The starting design was a 66-residue minibinder modeled against the ribonuclease P protein component of an Opitutae bacterium.

Target sequence: MRLRKSWEFKSVKKKGVKHMGSNFWLQIAFDNEDKQIPKLGIITSRRFGNAVNRNKSKRLIREIFRKNIKSFPMGSKSVFIPKPKMLLKSFKSIEREILAAVSNTISK

Starting binder sequence: QALADAFYTPENHEKMYDYAIRILEAREAGGSGPPPPPPIMRYVDPATGEVVEELADDVDIDNESQ

Modelled complex:
Amino acid sequence: MRLRKSWEFKSVKKKGVKHMGSNFWLQIAFDNEDKQIPKLGIITSRRFGNAVNRNKSKRLIREIFRKNIKSFPMGSKSVFIPKPKMLLKSFKSIEREILAAVSNTISK
Amino acid sequence: QALADAFYTPENHEKMYDYAIRILEAREAGGSGPPPPPPIMRYVDPATGEVVEELADDVDIDNESQ
């Protein structure tokens, strides 16, 4: 499930817990009363790299999110801003960092 | 070049996210008009050590179904 509307992105920016990772930035917010499946947003700048690399980063994040959907709280909204160095890392390395960030967010 | 890491400061991240929100708001308002003004992004060029200030590039916002 994807974040679609500006108000969703704005809510995550305002209320979300920030993870300032070396490979990506993540803000994650959740509402305990929201029963919807977890939602994903990705923002990439043209500065990241060419279109092929931008699409690779989005695809990597989508695949990890899909594979690990049960690790994300119900009603959660996650916004990623990938950094180019993310593409220098293995799938498993990025997966571990994402899951660690989500786990830290939940324990707060 | 490999400037991308230097560009991703906390301040530029906040500006990029805000800019993305403004773009989405303009689209939702029927956005055939001019796009929202890009913010000024600031970072240090690692090759020269000089401060660079430039208007933000376009952003891709992945908000489609899939």
């Amino acid at each position: 499930m994807r974040l679609r509307k500006s108000w969703e992105f704005k809510s995550v920016k305002k209320k979300g817990v920030k993870h300032m990772g070396s490979n990506f930035w993540l803000q994650i917010a959740f509402d305990n009363e929201d029963k919807q499946i977890p939602k994903l947003g990705i923002i990439t700048s043209r500065r990241f790299g060419n279109a092929v690399n931008r699409n690779k980063s989005k695809r990597l994040i989508r695949e990890i999110f899909r594979k690990n959907i049960k690790s994300f709280p119900m009603g959660s909204k996650s916004v990623f801003i990938p950094k180019p160095k993310m593409l220098l890392k293995s799938f498993k390395s990025i997966e571990r960092e994402i899951l660690a960030a989500v786990s830290n967010t939940i324990s707060k | 070049q490999a400037l991308a890491d230097a560009f991703y400061t906390p301040e530029n991240h906040e500006k990029m996210y805000d800019y993305a929100i403004r773009i989405l708001e303009a689209r939702e308002a029927g956005g055939s008009g001019p796009p929202p003004p890009p913010p000024i992004m600031r970072y240090v060029d690692p090759a020269t050590g000089e401060v660079v200030e430039e208007l933000a590039d376009d952003v891709d916002i992945d908000n489609e179904s899939q």

The binder's first helix lay across the target's Phe9, Trp25, Ile43 and Ile81, with acidic side chains reaching nearby lysines. Toward its C terminus, a short strand and its flanking loops paired backbone to backbone with target Ile42, Thr44 and Arg46. All structures here were modeled, so every effect on binding should be read as a prediction, not a measurement. Each mutant was compared with the incumbent, the best design up to that point.

## Mutant 1: A4M

Binder Ala4, in the N-terminal loop, only grazed target Pro84. Scored against the target, A4M gave no appreciable change in predicted affinity. The methionine found no lasting contact, which probably left its extra bulk unused.

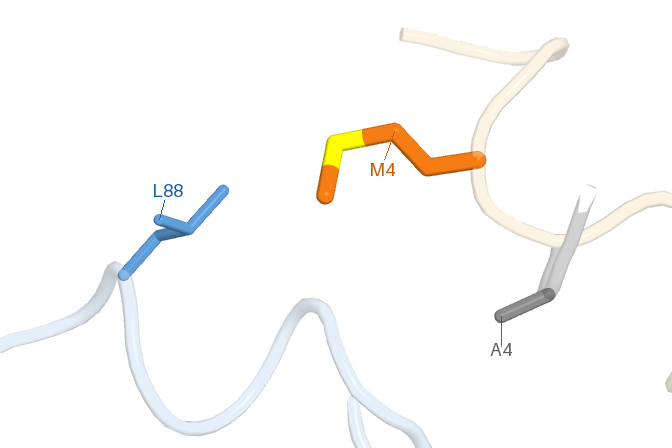
A4M near target Leu88, with the old binder laid onto the new pose, the old side chain in gray, the new one in orange and the target in blue. Only one of the repeated predictions is pictured each time, with dashes for its possible hydrogen bonds; the text counts only contacts that most of the models share.

## Mutant 2: Y17F and L24G

Binder Tyr17, in the helix, hydrogen-bonded to the backbone of target Phe9 and lay against Phe9, Lys13, Gln27, Ile43, Val79 and Ile81. Binder Leu24 covered target Ser6 and Phe9. In this binder, the pair reduced predicted binding. Phe17 kept much of the packing without the hydrogen bond, while Gly24 hardly reached Ser6. Glycine removes nonpolar cover and tends to weaken helices, making it a plausible cause, though it was never tried alone.

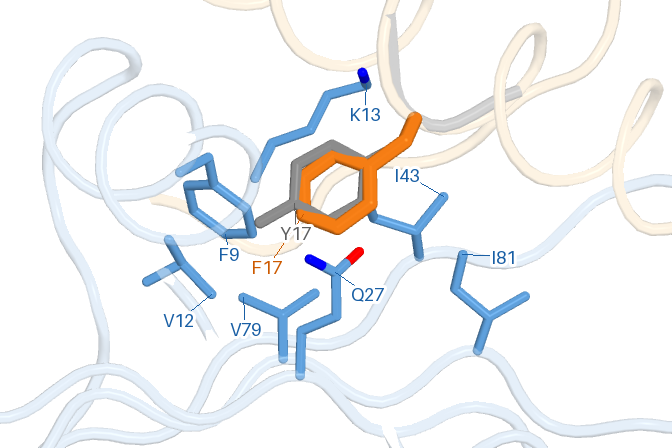
Y17F among target Phe9, Val12, Lys13, Gln27, Ile43, Val79 and Ile81.

## Mutant 3: Y17F and D57H

The Tyr17 hydroxyl was removed again, this time alongside replacement of binder Asp57, a loop residue resting on target Arg46. Together these replacements were predicted to favor binding, and the mutant became the incumbent. Phe17 added target Val12 to its largely nonpolar surroundings, and His57 lay against both target Arg46 and Arg47. Either could have supplied the gain, but the result strengthened the suspicion that L24G had hurt the previous mutant.

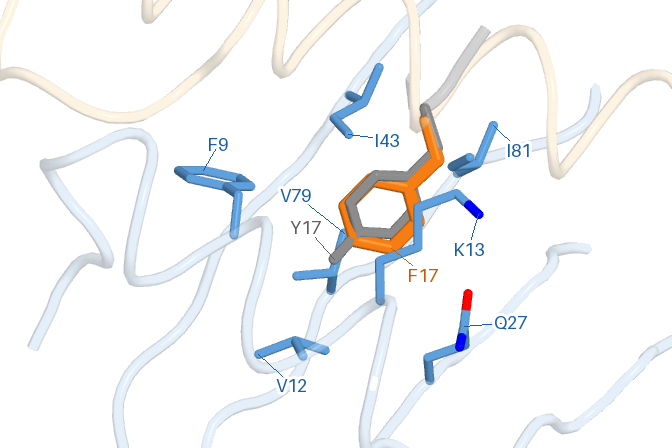
Y17F with target Phe9, Val12, Lys13, Gln27, Ile43, Val79 and Ile81.

## Mutant 4: H13N

Binder His13, in the helix, sat on target Trp25 and Ile81 and hydrogen-bonded to Gln27. The H13N mutant showed a loss in computed affinity. Asn13 still touched Trp25 and Ile81 but lacked the hydrogen bond, and the salt bridge from binder Glu54 to target Arg47 also disappeared. A small polar amide probably covered this nonpolar patch less well than a ring.

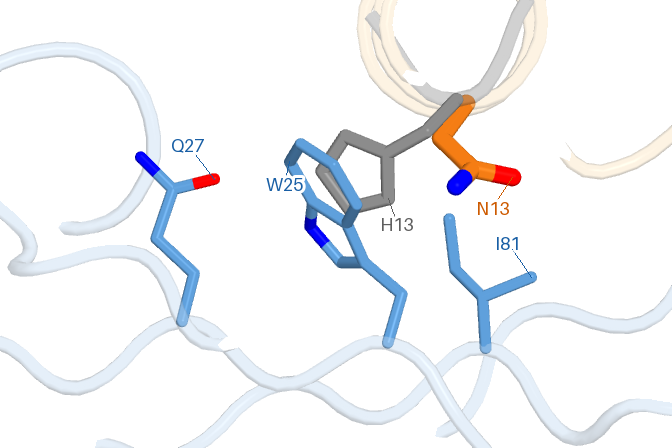
H13N beside target Trp25, Gln27 and Ile81.

## Mutant 5: S65E

Binder Ser65, in the C-terminal tail, brushed target Arg2. S65E did not noticeably alter modeled binding. The glutamate formed a salt bridge with target Arg4, but an exposed ion pair on a tail may barely repay the cost of shedding water and losing mobility.

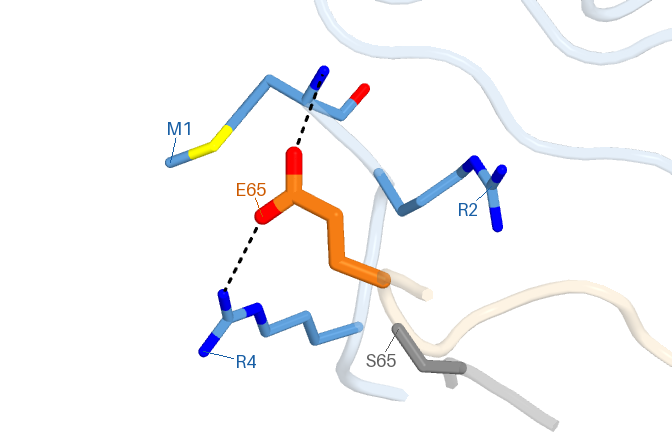
S65E near target Met1, Arg2 and Arg4.

## Mutant 6: F17Q

Binder Phe17 filled the space among target Phe9, Val12, Lys13, Gln27, Ile43 and Val79. F17Q, within this binding region, had an essentially neutral predicted influence. Gln17 kept only the packing on Lys13 and hydrogen-bonded to Gln27. That bond may have offset the lost nonpolar contact, so a ring did not appear essential here.

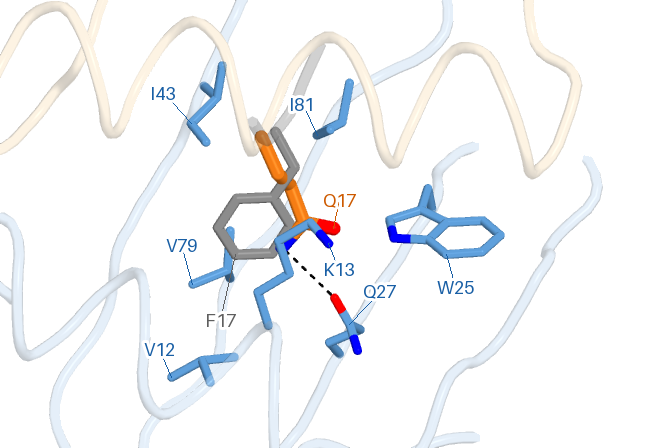
F17Q among target Val12, Lys13, Trp25, Gln27, Ile43, Val79 and Ile81.

## Mutant 7: D18E

Binder Asp18, in the helix, made only glancing contact with target Lys13. Lengthening it with D18E brought no real change in predicted affinity. The glutamate engaged Lys13 just as weakly, so the added reach apparently bought nothing.

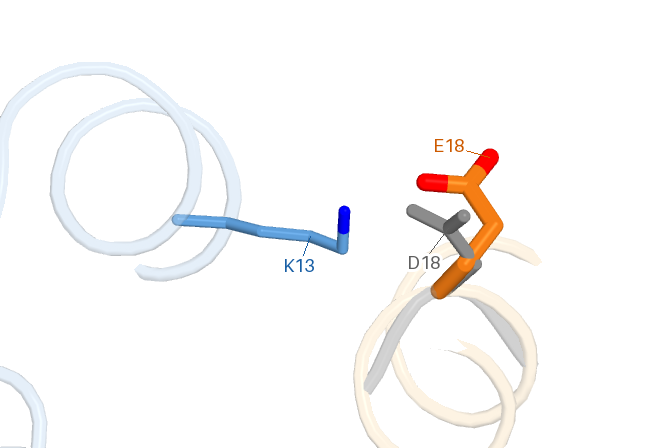
D18E next to target Lys13.

## Mutant 8: H57D and D60Y

Binder His57 rested on target Arg46 and Arg47. Binder Asp60, in the short strand, paired with the backbone of target Thr44 and formed salt bridges with Arg46, Arg54 and Lys58. The double replacement left predicted binding about where it was. Asp57 touched only Arg46, while Tyr60 kept the backbone pairing and lay against target Ser45, Arg46 and Arg54. Ring packing may have stood in for the salt bridges, although opposing effects of the two replacements could not be excluded.

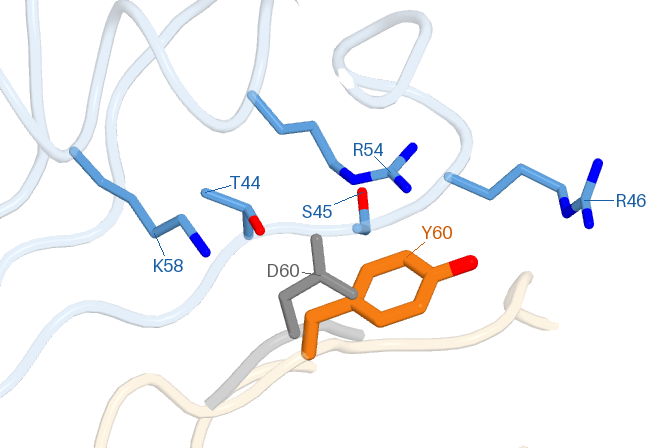
D60Y with target Thr44, Ser45, Arg46, Arg54 and Lys58.

## Mutant 9: H13F

Binder His13, on target Trp25 and Ile81 and bonded to Gln27, was exchanged for phenylalanine. H13F favored binding in the model and was carried into the incumbent. Phe13 gave up the hydrogen bond but extended its packing to target Met20 and Lys83, and binder Glu14 settled against Trp25. Since asparagine had also lost that bond and fared worse, broad nonpolar coverage seemed to be what this patch rewarded.

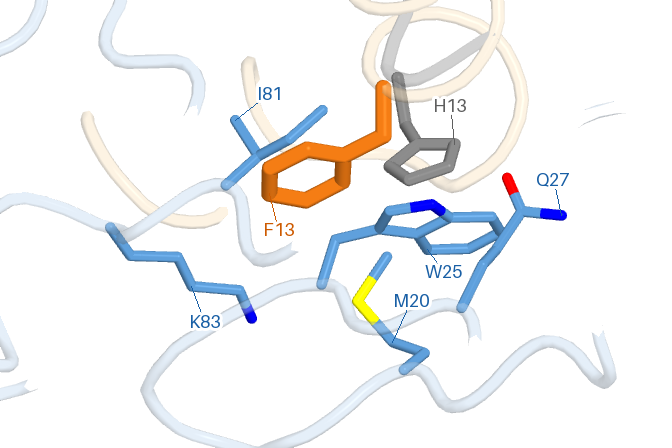
H13F among target Met20, Trp25, Gln27, Ile81 and Lys83.

## Mutant 10: D18A

In the new incumbent, binder Asp18 leaned on target Lys13. D18A produced no clear change in computed affinity. Alanine retained the contact, suggesting that the carboxylate had contributed little.

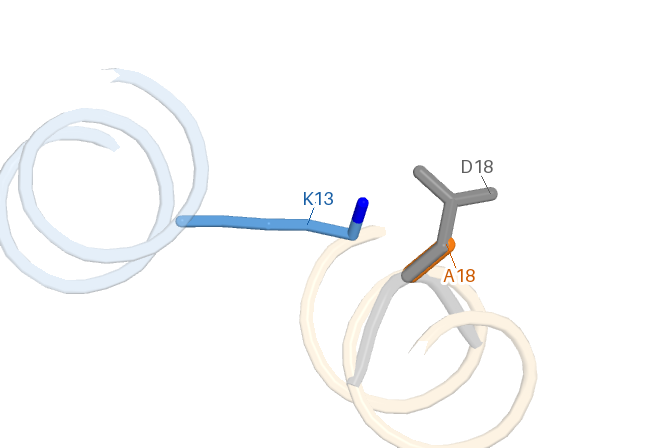
D18A next to target Lys13.

## Mutant 11: A20L and H57D

Binder Ala20, in the helix, faced target Ile43, and binder His57 lay on target Arg46 and Arg47. Replacing both was predicted to reduce binding. Leu20 reached target Phe9 as well as Ile43, Asp57 touched only Arg47, and binder Tyr43 lost its hydrogen bond to that arginine. Leucine may have crowded a tight space. H57D had been tolerated alongside D60Y, but neither mutant isolated its effect.

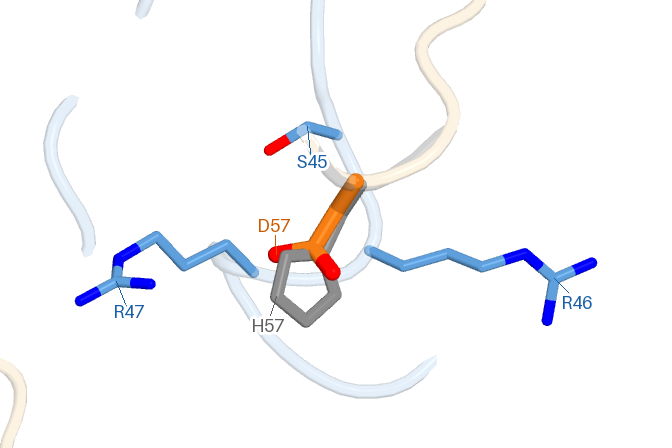
H57D beside target Ser45, Arg46 and Arg47.

## Mutant 12: E14I and I21L

In the helix, binder Glu14 formed salt bridges with target Lys13 and Lys18 and touched Trp25, while binder Ile21 contacted target Phe9, Lys10 and Lys13. These replacements had a roughly neutral influence on predicted binding. Ile14 rested on Lys18 and Trp25, and Leu21 shifted to target Ser6 and Lys10. Binder Asp18 picked up a salt bridge to Lys13, perhaps compensating for those lost.

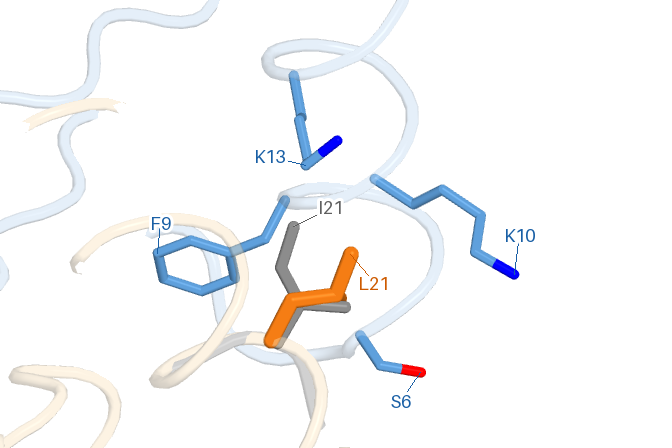
I21L with target Ser6, Phe9, Lys10 and Lys13.

## Mutant 13: D5S and F17Y

Binder Asp5, in the N-terminal loop, formed a salt bridge with target Lys85, and binder Phe17 occupied its site by target Phe9, Val12 and Ile43. This mutant showed a large loss in predicted affinity. Ser5 had no stable partner, and binder Phe7 came away from target Arg47. Tyr17 hydrogen-bonded to the backbone of target Phe9 and Lys13 but no longer touched Val12. A loosened loop or the cost of burying a hydroxyl could have contributed, and the two could not be separated.

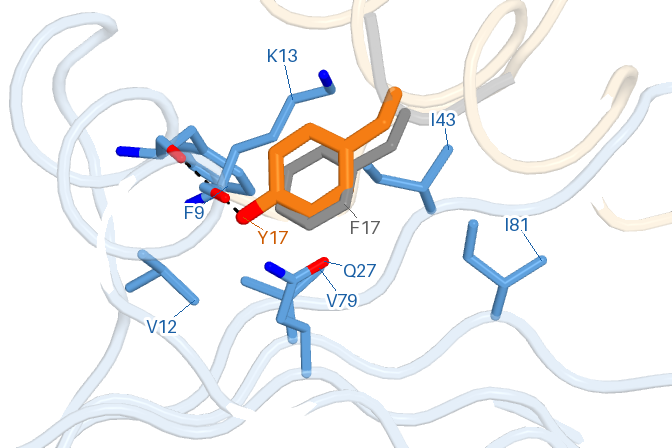
F17Y among target Phe9, Val12, Lys13, Gln27, Ile43, Val79 and Ile81.

## Mutant 14: Y8S and F13M

Binder Tyr8, in the loop before the helix, lay on target Lys83 and Pro84, and binder Phe13 covered target Met20, Trp25, Ile81 and Lys83. In this binder, the pair sharply reduced modeled binding. Ser8 lost Pro84 and Met13 lost Met20. Binder Phe7 moved from target Arg47 to Phe48, and the salt bridge from binder Asp5 to target Lys85 broke. Removing both rings probably unseated this end of the binder.

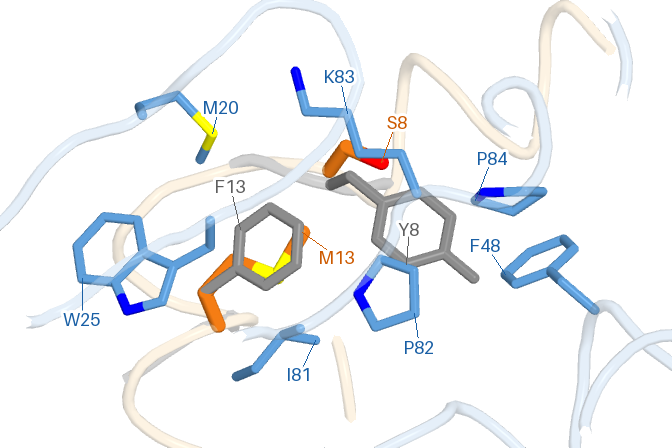
F13M and Y8S with target Met20, Trp25, Phe48, Ile81, Pro82, Lys83 and Pro84.

## Mutant 15: D62N

Binder Asp62, just past the short strand, paired with the backbone of target Ile42, touched Lys58 and formed a salt bridge with target Arg62. D62N was predicted to favor binding and joined the incumbent. Asn62 gave up the salt bridge but kept the pairing, added side-chain hydrogen bonds to the backbone of target Leu3 and Ile42, and bonded to Lys58 through its own backbone. Unlike a carboxylate, an amide can donate hydrogen bonds to backbone carbonyls, which likely explained the gain.

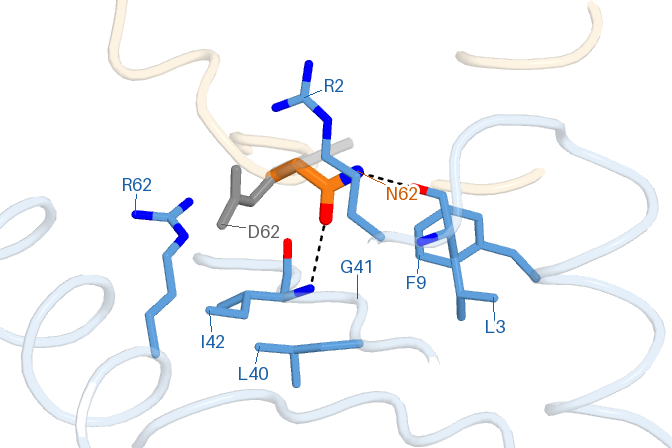
D62N among target Arg2, Leu3, Phe9, Leu40, Gly41, Ile42 and Arg62.

## Mutant 16: H57W and Q66A

Binder His57 sat against target Arg46 and Arg47, while the binder's terminal Gln66 only skimmed target Arg46 and Arg54. Scored against the target, the mutant suffered a large loss in predicted affinity. Neither new residue held a contact. Binder Val59 also left target Ile43 and Ser45, and binder Asp60 lost its salt bridge to Arg46. Given how little Gln66 had touched, the likelier cause was a bulky tryptophan disturbing the adjacent strand.

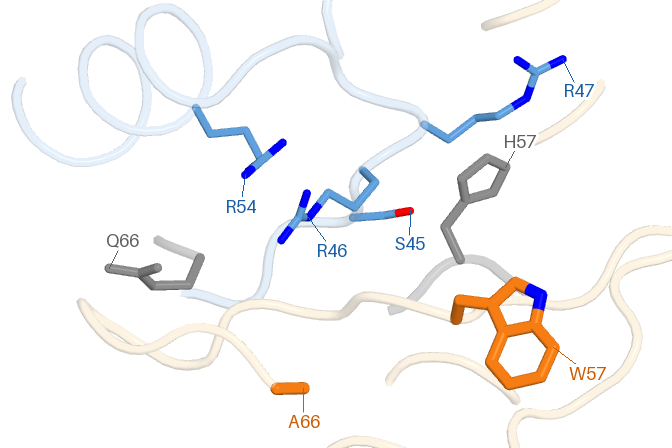
H57W and Q66A near target Ser45, Arg46, Arg47 and Arg54.

## Mutant 17: F17I and V59A

Binder Phe17 and binder Val59 both touched target Ile43, with Phe17 also reaching Phe9, Val12, Lys13, Gln27 and Val79, and Val59 reaching Ser45. Shrinking both reduced computed binding. Ile17 contacted only target Lys13 and Ile81, and Ala59 scarcely met target Thr44 and Ser45. Both had left Ile43, and isoleucine could not offer the hydrogen bond that glutamine had made, though the loss could not be assigned to either replacement.

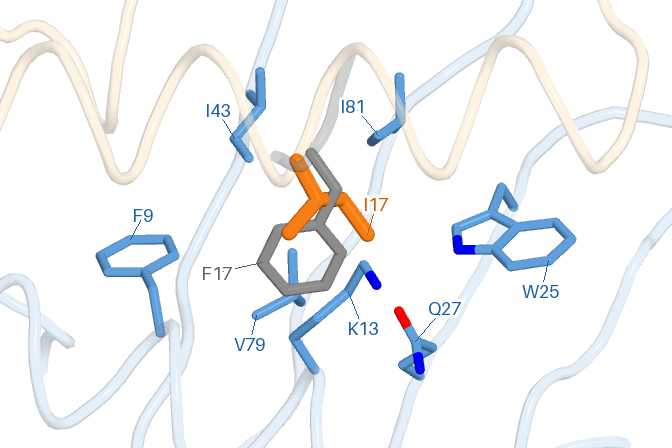
F17I with target Phe9, Lys13, Trp25, Gln27, Ile43, Val79 and Ile81.

## Mutant 18: Y8F and I61L

Binder Tyr8 rested on target Lys83 and Pro84, and binder Ile61, in the short strand, on target Phe9. These replacements disfavored binding in the model. Phe8 kept its partners and added target Arg47, and Leu61 stayed on Phe9, so the contacts did not explain the loss.

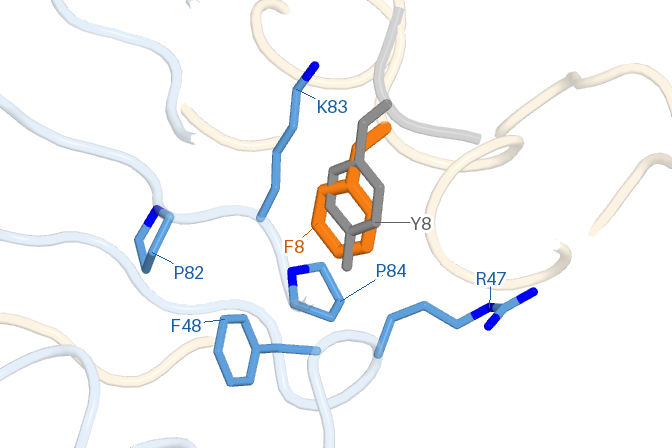
Y8F among target Arg47, Phe48, Pro82, Lys83 and Pro84.

## Mutant 19: D18R

Binder Asp18 still lay against target Lys13. Reversing its charge with D18R gave little change in predicted affinity, even though the arginine sat close to the positively charged lysine. With glutamate and alanine also tolerated, this position was probably exposed enough for its charge to matter little.

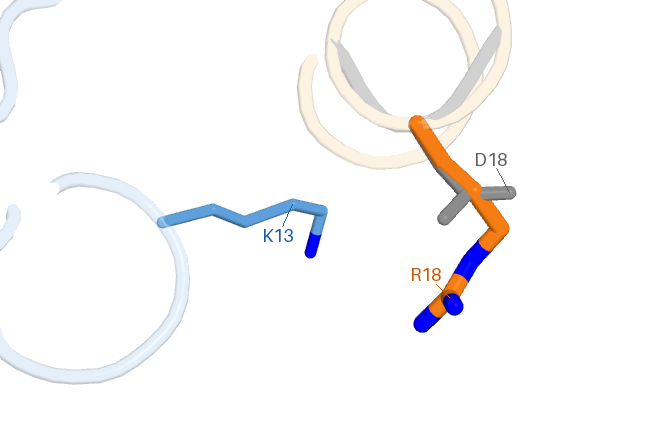
D18R next to target Lys13.

## The resulting design

The best design carried H13F, Y17F, D57H and D62N. It was predicted to bind far better than the starting design, with a confidently modeled interface.

Final binder sequence: QALADAFYTPENFEKMFDYAIRILEAREAGGSGPPPPPPIMRYVDPATGEVVEELAHDVDINNESQ

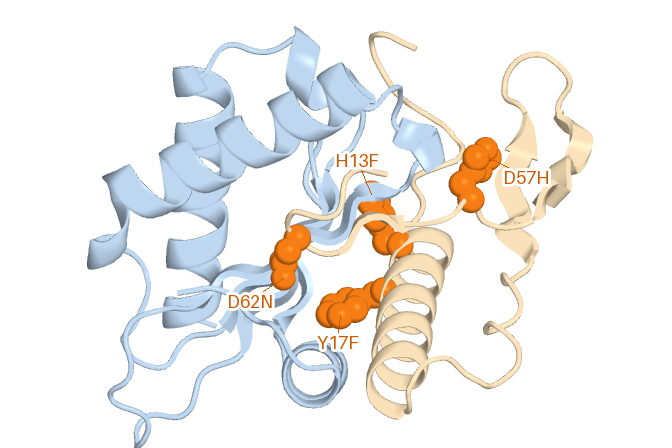
The whole final complex, with the target in pale blue, the binder in pale orange and the side chains that differ from the start as orange spheres.

## What the target wanted

The predictions favored a helix covering the target's nonpolar surface and a short strand paired with its backbone. The clearest preferences came from single replacements: a nonpolar ring at binder position 13, over target Met20, Trp25 and Ile81, and an amide at binder position 62, bonding to the backbone of target Leu3 and Ile42. Binder position 17 accepted phenylalanine or a hydrogen-bonding glutamine.

Evidence from paired replacements was less certain. It supported keeping the binder's Asp5 by target Lys85, Tyr8 on target Pro84, a small Ala20 and Val59 against target Ile43, Leu24 and Ile61 on target Phe9, and a modest ring such as His57 on target Arg46 and Arg47.

The predictions argued against asparagine at binder position 13 and, more tentatively, against glycine at 24, tryptophan at 57 or removing the rings at 8 and 13 together. Binder positions 4, 18 and 65 tolerated everything tried. Although the target surface was rich in lysine and arginine, an added salt bridge brought no predicted gain, and the models appeared to favor close packing and backbone hydrogen bonds over extra negative charge.